Biochemist: The target is a DUF6438 domain-containing protein from Allomuricauda flava: MIMTLVLFSCRTNEKVMGQEMANETLVSYSKGPCLGGRCPVYRLEVYVNGTYYLKKSKGAYSQRELEGKLSDDELKVLNQVLASIPSEVAPFKRIRDVPVTGLTYQGKKHRYHASRIEGPLHTINSRMEELVSTIHAR

The starting nanobody, numbered sequentially like the target, is: QVQLVESGGGLVQAGGSLRLSCAASGSLSSIFSIGWYRQAPGKERELVAAIAVEDGDTYYADSVKGRFTISRDNAKNTVYLQMNSLKPEDTAVYYCAASDQEDVRHYWGQGTQVTVSS

Structural biologist: All structures and outcomes here are computed, not measured.

Biochemist: What do Ala52Pro, Asp100Leu and Val104Ile do to the nanobody?

Structural biologist: Ala52 in CDR2 rests on the target's Leu35. In CDR3, Asp100 grazes its Pro33, and Val104 packs against its Val41, Tyr42 and Lys55. The combination is predicted to be harmful. No reliable pose emerges, so the cause is unclear.

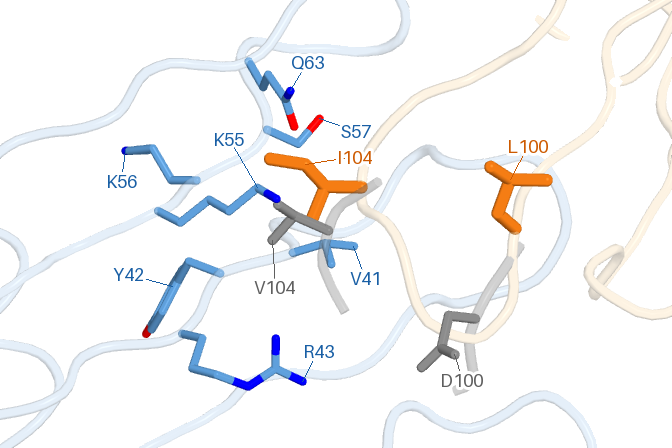
Val104Ile and Asp100Leu near the target's Val41, Tyr42 and Lys55, with old side chains gray, new ones orange and target residues blue. The close-ups each come from a single predicted structure, whose polar contacts are dashed; a bond that most other predictions lack is treated as absent in the text.

Biochemist: And Ser33Arg, Tyr59Phe and Asp103Pro?

Structural biologist: Ser33 in CDR1 skims the target's Leu35, Tyr59 in CDR2 covers its Leu35 and Gly36, and Asp103 brushes its Val41 and Lys55. This is a far poorer predicted binder, with no dependable pose. Proline might distort CDR3, but any of the three could be responsible.

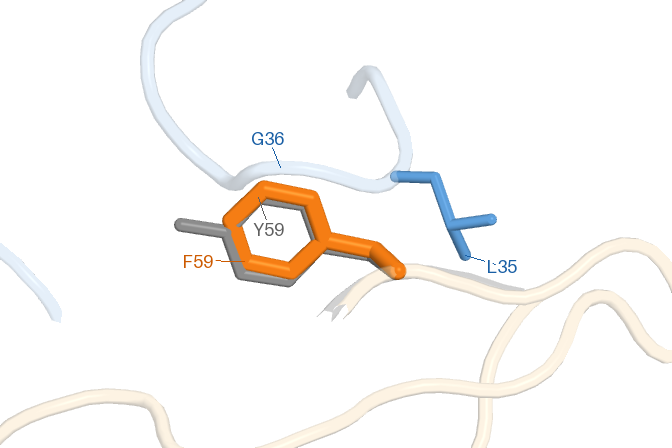
Tyr59Phe on the baseline pose, by the target's Leu35 and Gly36.

Biochemist: What about Asp57Thr, Asp100Glu and His106Val?

Structural biologist: Asp57 lies against the target's Leu35 and forms a salt bridge with Arg96, but sits near the like-charged Asp97. Asp100 and His106 only graze the target. Together the replacements are predicted to be helpful and become the baseline. Thr57 keeps the packing, Glu100 and Val106 remain peripheral, and Val104 gains a backbone hydrogen bond to the target's Gln63. Relieving the repulsion may outweigh losing the salt bridge.

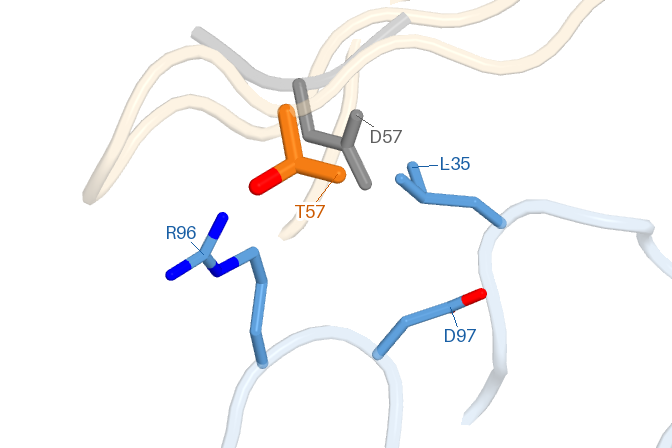
Asp57Thr beside the target's Leu35, Arg96 and Asp97.

Biochemist: How does Glu102Lys fare?

Structural biologist: Glu102 in CDR3 forms salt bridges with the target's Lys109 and Arg111. Reversing its charge is predicted to be very harmful. No credible pose remains, probably because attraction becomes repulsion.

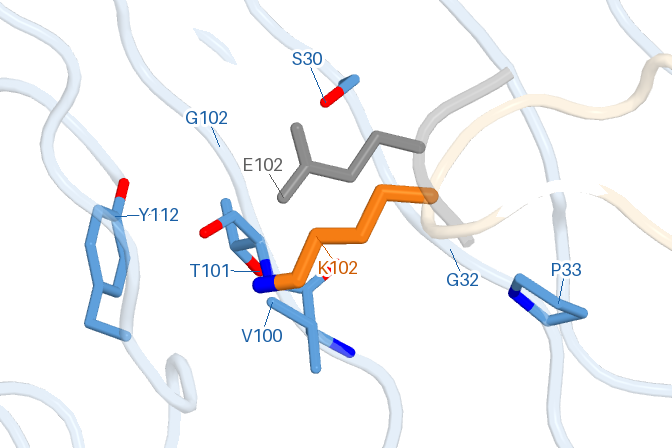
Glu102Lys on the baseline pose, near the target's Ser30, Pro33 and Val100.

Biochemist: Suppose we make Ile51Trp, Thr57Leu and Asp103Gln?

Structural biologist: Ile51 hardly meets the target's Leu35, Thr57 packs on its Leu35 and Arg96, and Asp103 skims its Val41 and Arg43. The result is a much poorer predicted binder without a trustworthy pose. Position 51 usually faces into a nanobody, where tryptophan might disturb CDR2.

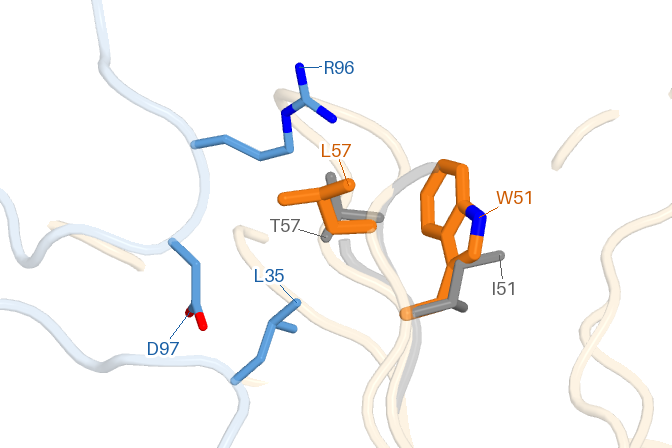
Thr57Leu and Ile51Trp on the baseline pose, near the target's Leu35 and Arg96.

Biochemist: And Glu100Asp, Arg105Lys and Val106Glu?

Structural biologist: All three lie at the edge, Glu100 by the target's Pro33, Arg105 by its Gln63, and Val106 by its Ala60 and Gln63. The set is predicted to be harmful. Contacts stay faint, with Glu106 now near the target's Ser57 and Gln63, and they do not explain the loss.

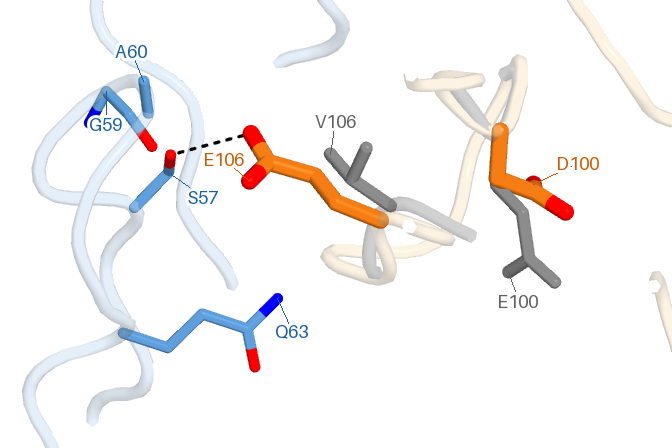
Val106Glu and Glu100Asp, with the target's Ser57, Ala60 and Gln63.

Biochemist: What does Glu102Ser do?

Structural biologist: It removes the carboxylate that pairs with the target's Lys109 and Arg111, giving a far poorer predicted binder with no reliable pose. Serine is small and neutral, so losing the salt bridges seems damaging even without repulsion.

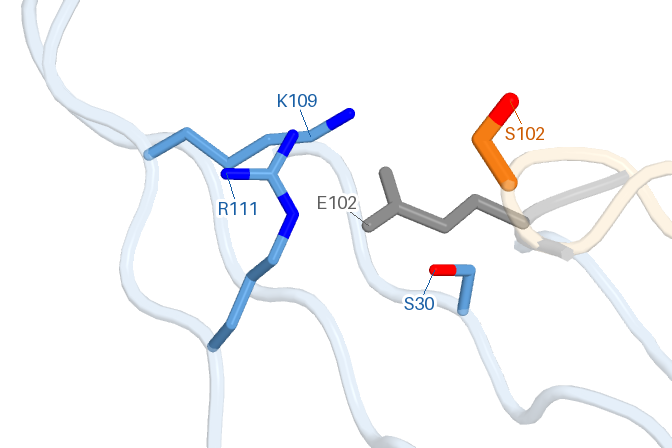
Glu102Ser on the baseline pose, by the target's Lys109 and Arg111.

Biochemist: And Glu54Gln?

Structural biologist: Glu54 in CDR2 makes a salt bridge with the target's Arg94. The replacement is predicted to be harmless, though no improvement, and the baseline stays. Gln54 only brushes Arg94, and Ala52 loses its packing on the target's Leu35. This bridge appears dispensable, perhaps because water competes for it.

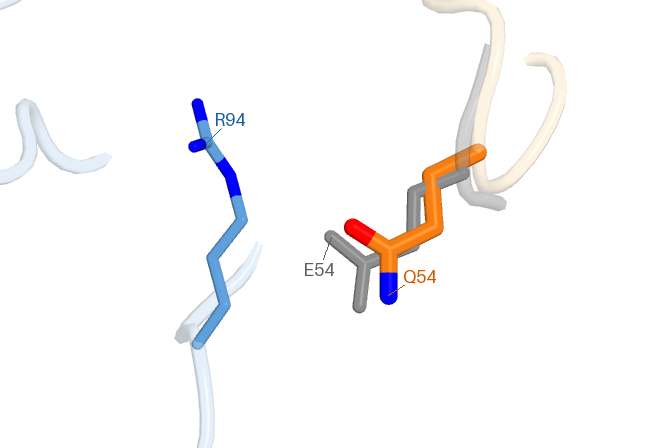
Glu54Gln beside the target's Arg94.

Biochemist: What about Asp55Thr?

Structural biologist: Asp55 leans on the target's Arg96. Predicted binding is about the same, so Asp55 stays. Thr55 keeps that contact. Elsewhere, Thr57 gains a hydrogen bond to the target's Asp97, Asp103 a salt bridge to its Arg43, and Glu102 packing on its Val100, while Val104 leaves its Lys56. More contacts need not mean a better design.

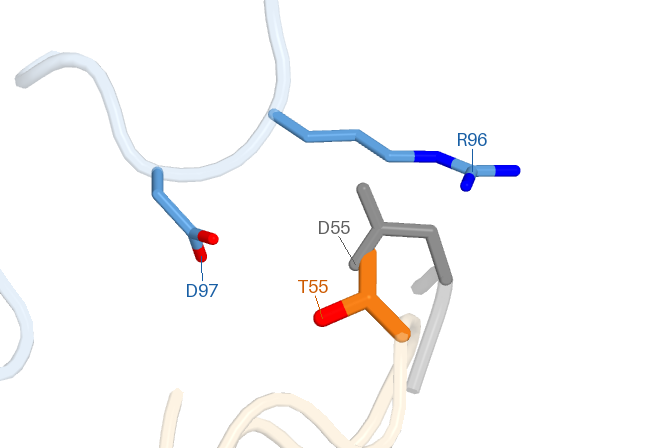
Asp55Thr near the target's Arg96 and Asp97.

Biochemist: How do Phe32Met, Thr57Asn and Tyr59Phe fare?

Structural biologist: Phe32 in CDR1 covers the target's Pro33, Cys34, Leu35 and Arg94, while Thr57 and Tyr59 also press on Leu35. The prediction is that they are very harmful, and no convincing pose forms. Altering three sides of the cradle around Leu35 may loosen it.

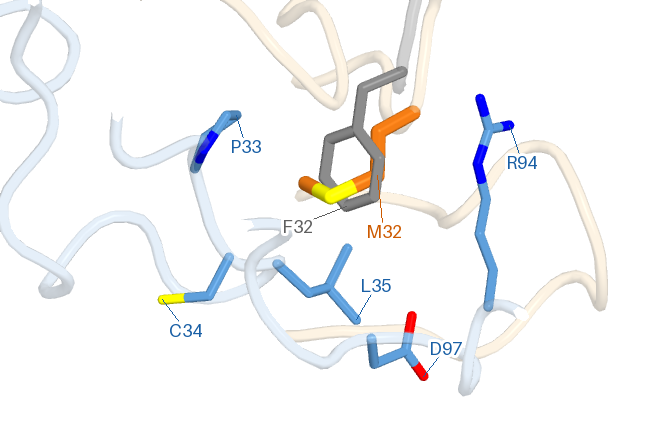
Phe32Met by the target's Pro33, Cys34, Leu35 and Arg94.

Biochemist: And Tyr59Trp, Val104Trp and Arg105Asp?

Structural biologist: Tyr59 lies on the target's Leu35 and Gly36, and Arg105 skims its Gln63. Val104 nestles among its Val41, Tyr42, Lys55, Lys56, Ser57 and Gln63. This design is a poorer predicted binder. Trp59 keeps its partners and Asp105 grazes the target's Lys55, but Trp104 shifts to target residues Ser30 through Pro33 and Val41, losing the backbone bond to Gln63. Tryptophan may be too large for valine's niche.

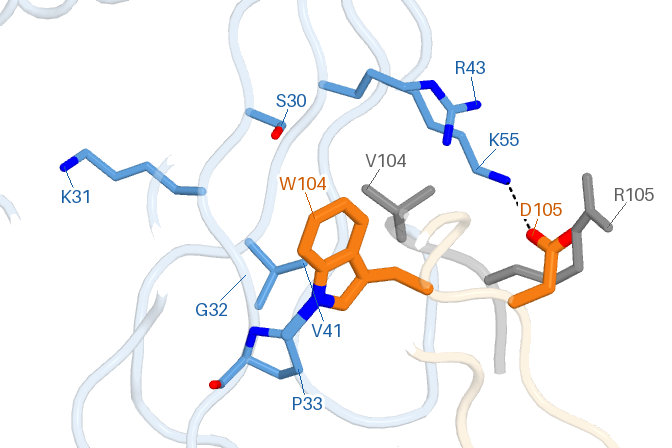
Val104Trp and Arg105Asp near the target's Ser30, Pro33, Val41 and Lys55.

Biochemist: What follows from Phe32Leu, Glu54Gly and Asp55Phe?

Structural biologist: Phe32 covers the target's Pro33 through Leu35, Glu54 pairs with its Arg94, and Asp55 touches its Arg96. A much poorer predicted binder results, with no settled pose. Either acid could be replaced alone, so I suspect the lost aromatic ring or a reshaped CDR2.

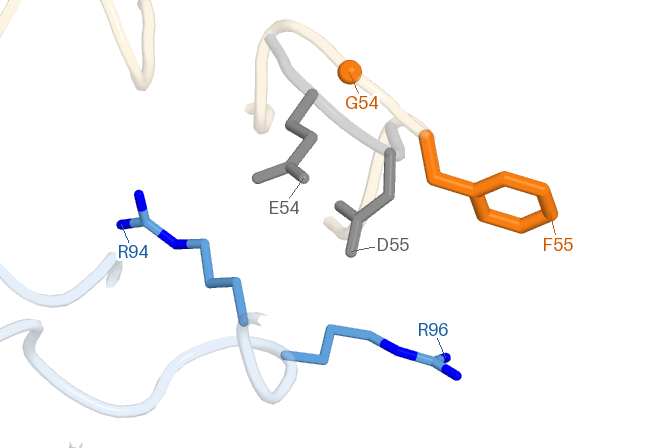
Asp55Phe and Glu54Gly on the baseline pose, by the target's Arg94 and Arg96.

Biochemist: And Phe32Tyr, Asp103Leu and Arg105Lys?

Structural biologist: Phe32 lies on that same target loop and Arg94, Asp103 brushes the target's Val41 and Arg43, and Arg105 grazes its Gln63. This is a better predicted binder and becomes the baseline. Tyr32 keeps the ring's contacts, Leu103 packs on Arg43, Lys105 stays marginal, and Val104 gains a backbone hydrogen bond to the target's Lys55. Leucine may suit arginine's hydrocarbon stem, though no replacement can be credited alone.

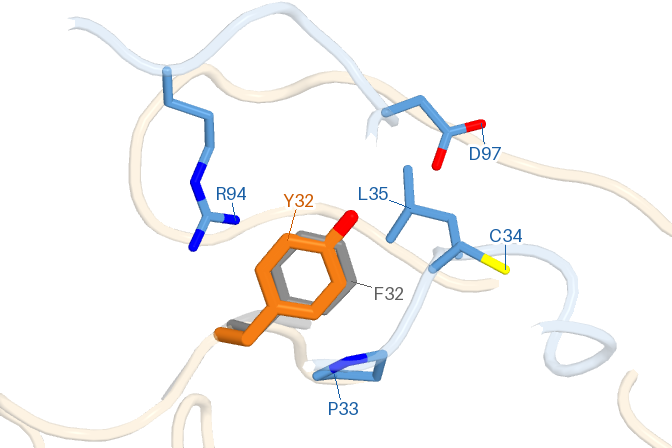
Phe32Tyr against the target's Pro33, Cys34, Leu35 and Arg94.

Biochemist: What about Thr57Asp, Thr58Val and Tyr59Asp?

Structural biologist: Thr57 and Tyr59 pack on the target's Leu35, which Thr58 just reaches. These are predicted to be very harmful, leaving no reliable pose. Two carboxylates would probably make poor company for a leucine, especially with the target's Asp97 nearby.

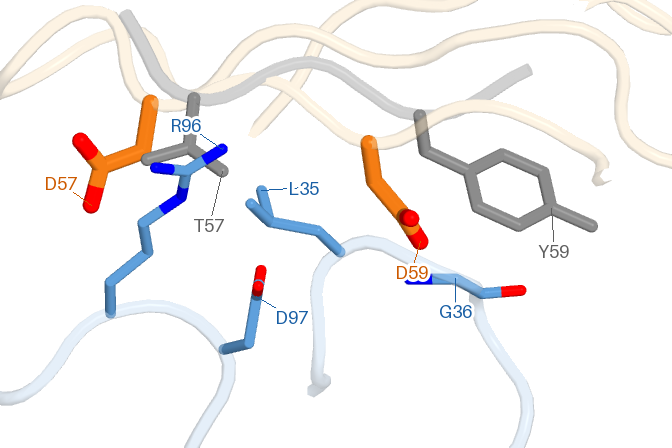
Tyr59Asp and Thr57Asp near the target's Leu35, Gly36 and Asp97.

Biochemist: And Ser33Thr, Gln101Ile and Glu102Ser?

Structural biologist: Ser33 skims the target's Leu35, Gln101 hydrogen-bonds to its Arg94, and Glu102 pairs with its Lys109. The design is a far poorer predicted binder, lacking a credible pose. Glu102Ser alone did much the same, so this says little about the other two.

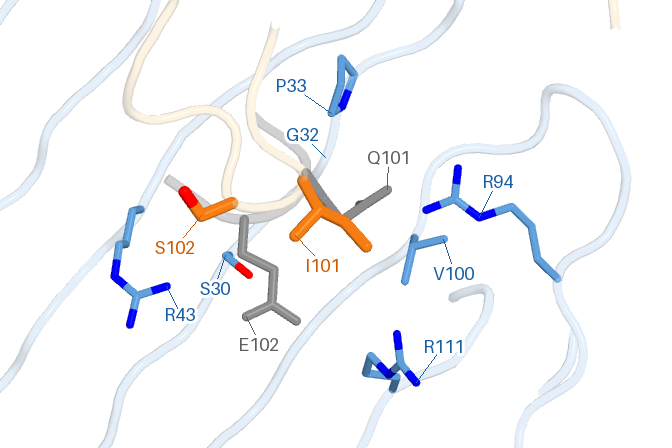
Gln101Ile and Glu102Ser on the baseline pose, near the target's Arg94 and Arg111.

Biochemist: How do Ser33Pro, Thr57Ser and Val104Thr fare?

Structural biologist: Ser33 grazes the target's Leu35, Thr57 packs on it, and Val104 fills the niche by the target's Val41, Tyr42 and Lys55. Together they are predicted to be very harmful, with no dependable pose. Proline could bend CDR1, and the other two each give up nonpolar surface.

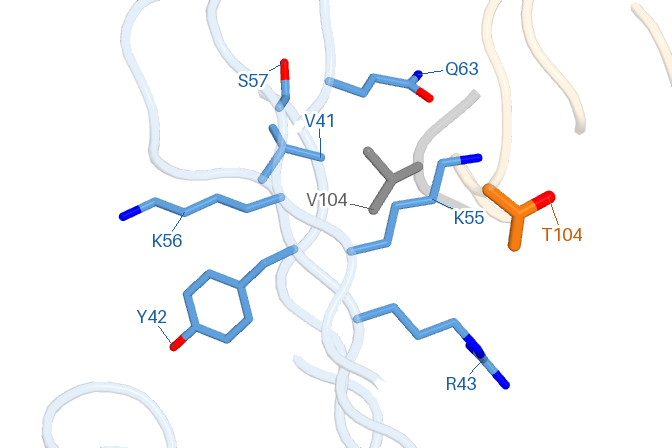
Val104Thr on the baseline pose, among the target's Val41, Tyr42, Lys55 and Gln63.

Biochemist: What does Glu102Ile do?

Structural biologist: Glu102 holds the salt bridge to the target's Lys109. Isoleucine makes a much poorer predicted binder, with no convincing pose. Like lysine and serine, it lacks the negative charge this site seems to need.

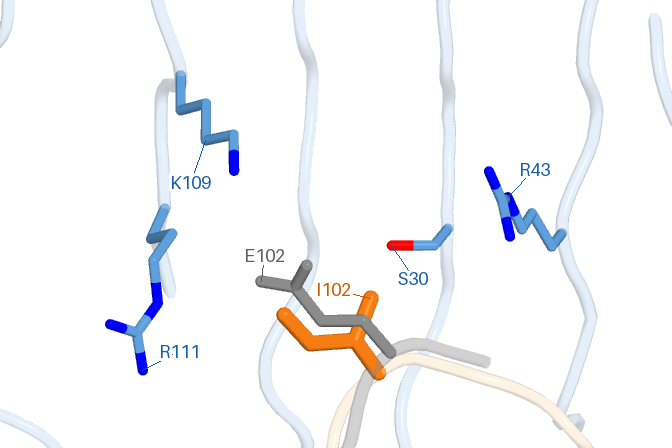
Glu102Ile on the baseline pose, by the target's Lys109 and Arg111.

Biochemist: And Ser99Val?

Structural biologist: Ser99 in CDR3 has no steady contact with the target. Valine is predicted to be helpful and joins the baseline. It packs on the target's Pro33, although framework Trp108 loses contact with its Ala60. A small hydrophobic side chain probably suits the proline ring.

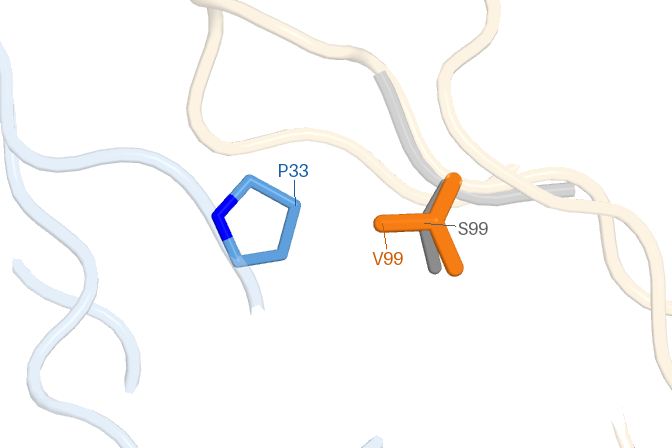
Ser99Val against the target's Pro33.

Biochemist: Which design is best overall?

Structural biologist: That one, carrying Phe32Tyr, Asp57Thr, Ser99Val, Asp100Glu, Asp103Leu, Arg105Lys and His106Val. It is a far better predicted binder than the start, though its modelled interface is only moderately certain.

Its sequence is: QVQLVESGGGLVQAGGSLRLSCAASGSLSSIYSIGWYRQAPGKERELVAAIAVEDGTTYYADSVKGRFTISRDNAKNTVYLQMNSLKPEDTAVYYCAAVEQELVKVYWGQGTQVTVSS

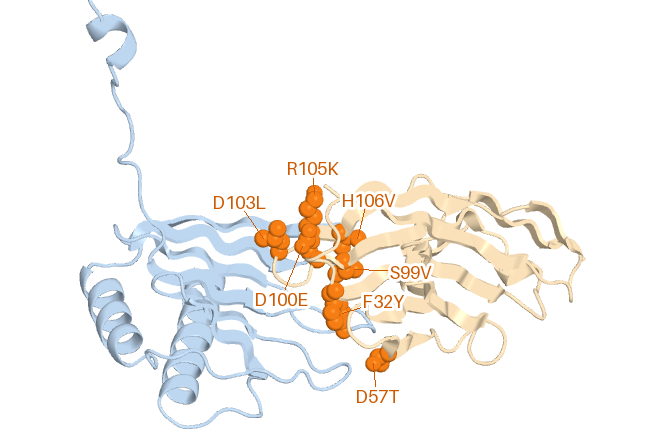
The final complex, with the target pale blue, the binder pale orange and changed side chains as orange spheres.

Biochemist: What does this target want from a binder?

Structural biologist: The predictions favor enclosing the target's Pro33 to Gly36 loop with aromatic rings at binder positions 32 and 59 and compact side chains at 52, 57 and 99. In the final model, Tyr32 also hydrogen-bonds to the backbone of the target's Leu35, while framework Tyr37, Arg45 and Trp108 meet its Ala60 and Tyr61.

In CDR3, they favor Glu102 facing the target's Lys109, a compact Val104 by its Val41 and Tyr42, and Leu103 against its Arg43. The evidence is clearest for Glu102 and Val99, where single replacements isolate the effect, while the charges at binder positions 54 and 55 seem individually optional.

Above all, they argue against losing the acid at 102. More tentatively, since these came in combinations, they disfavor acids beside the target's Leu35, bulk at binder position 104, and new prolines in the binding loops.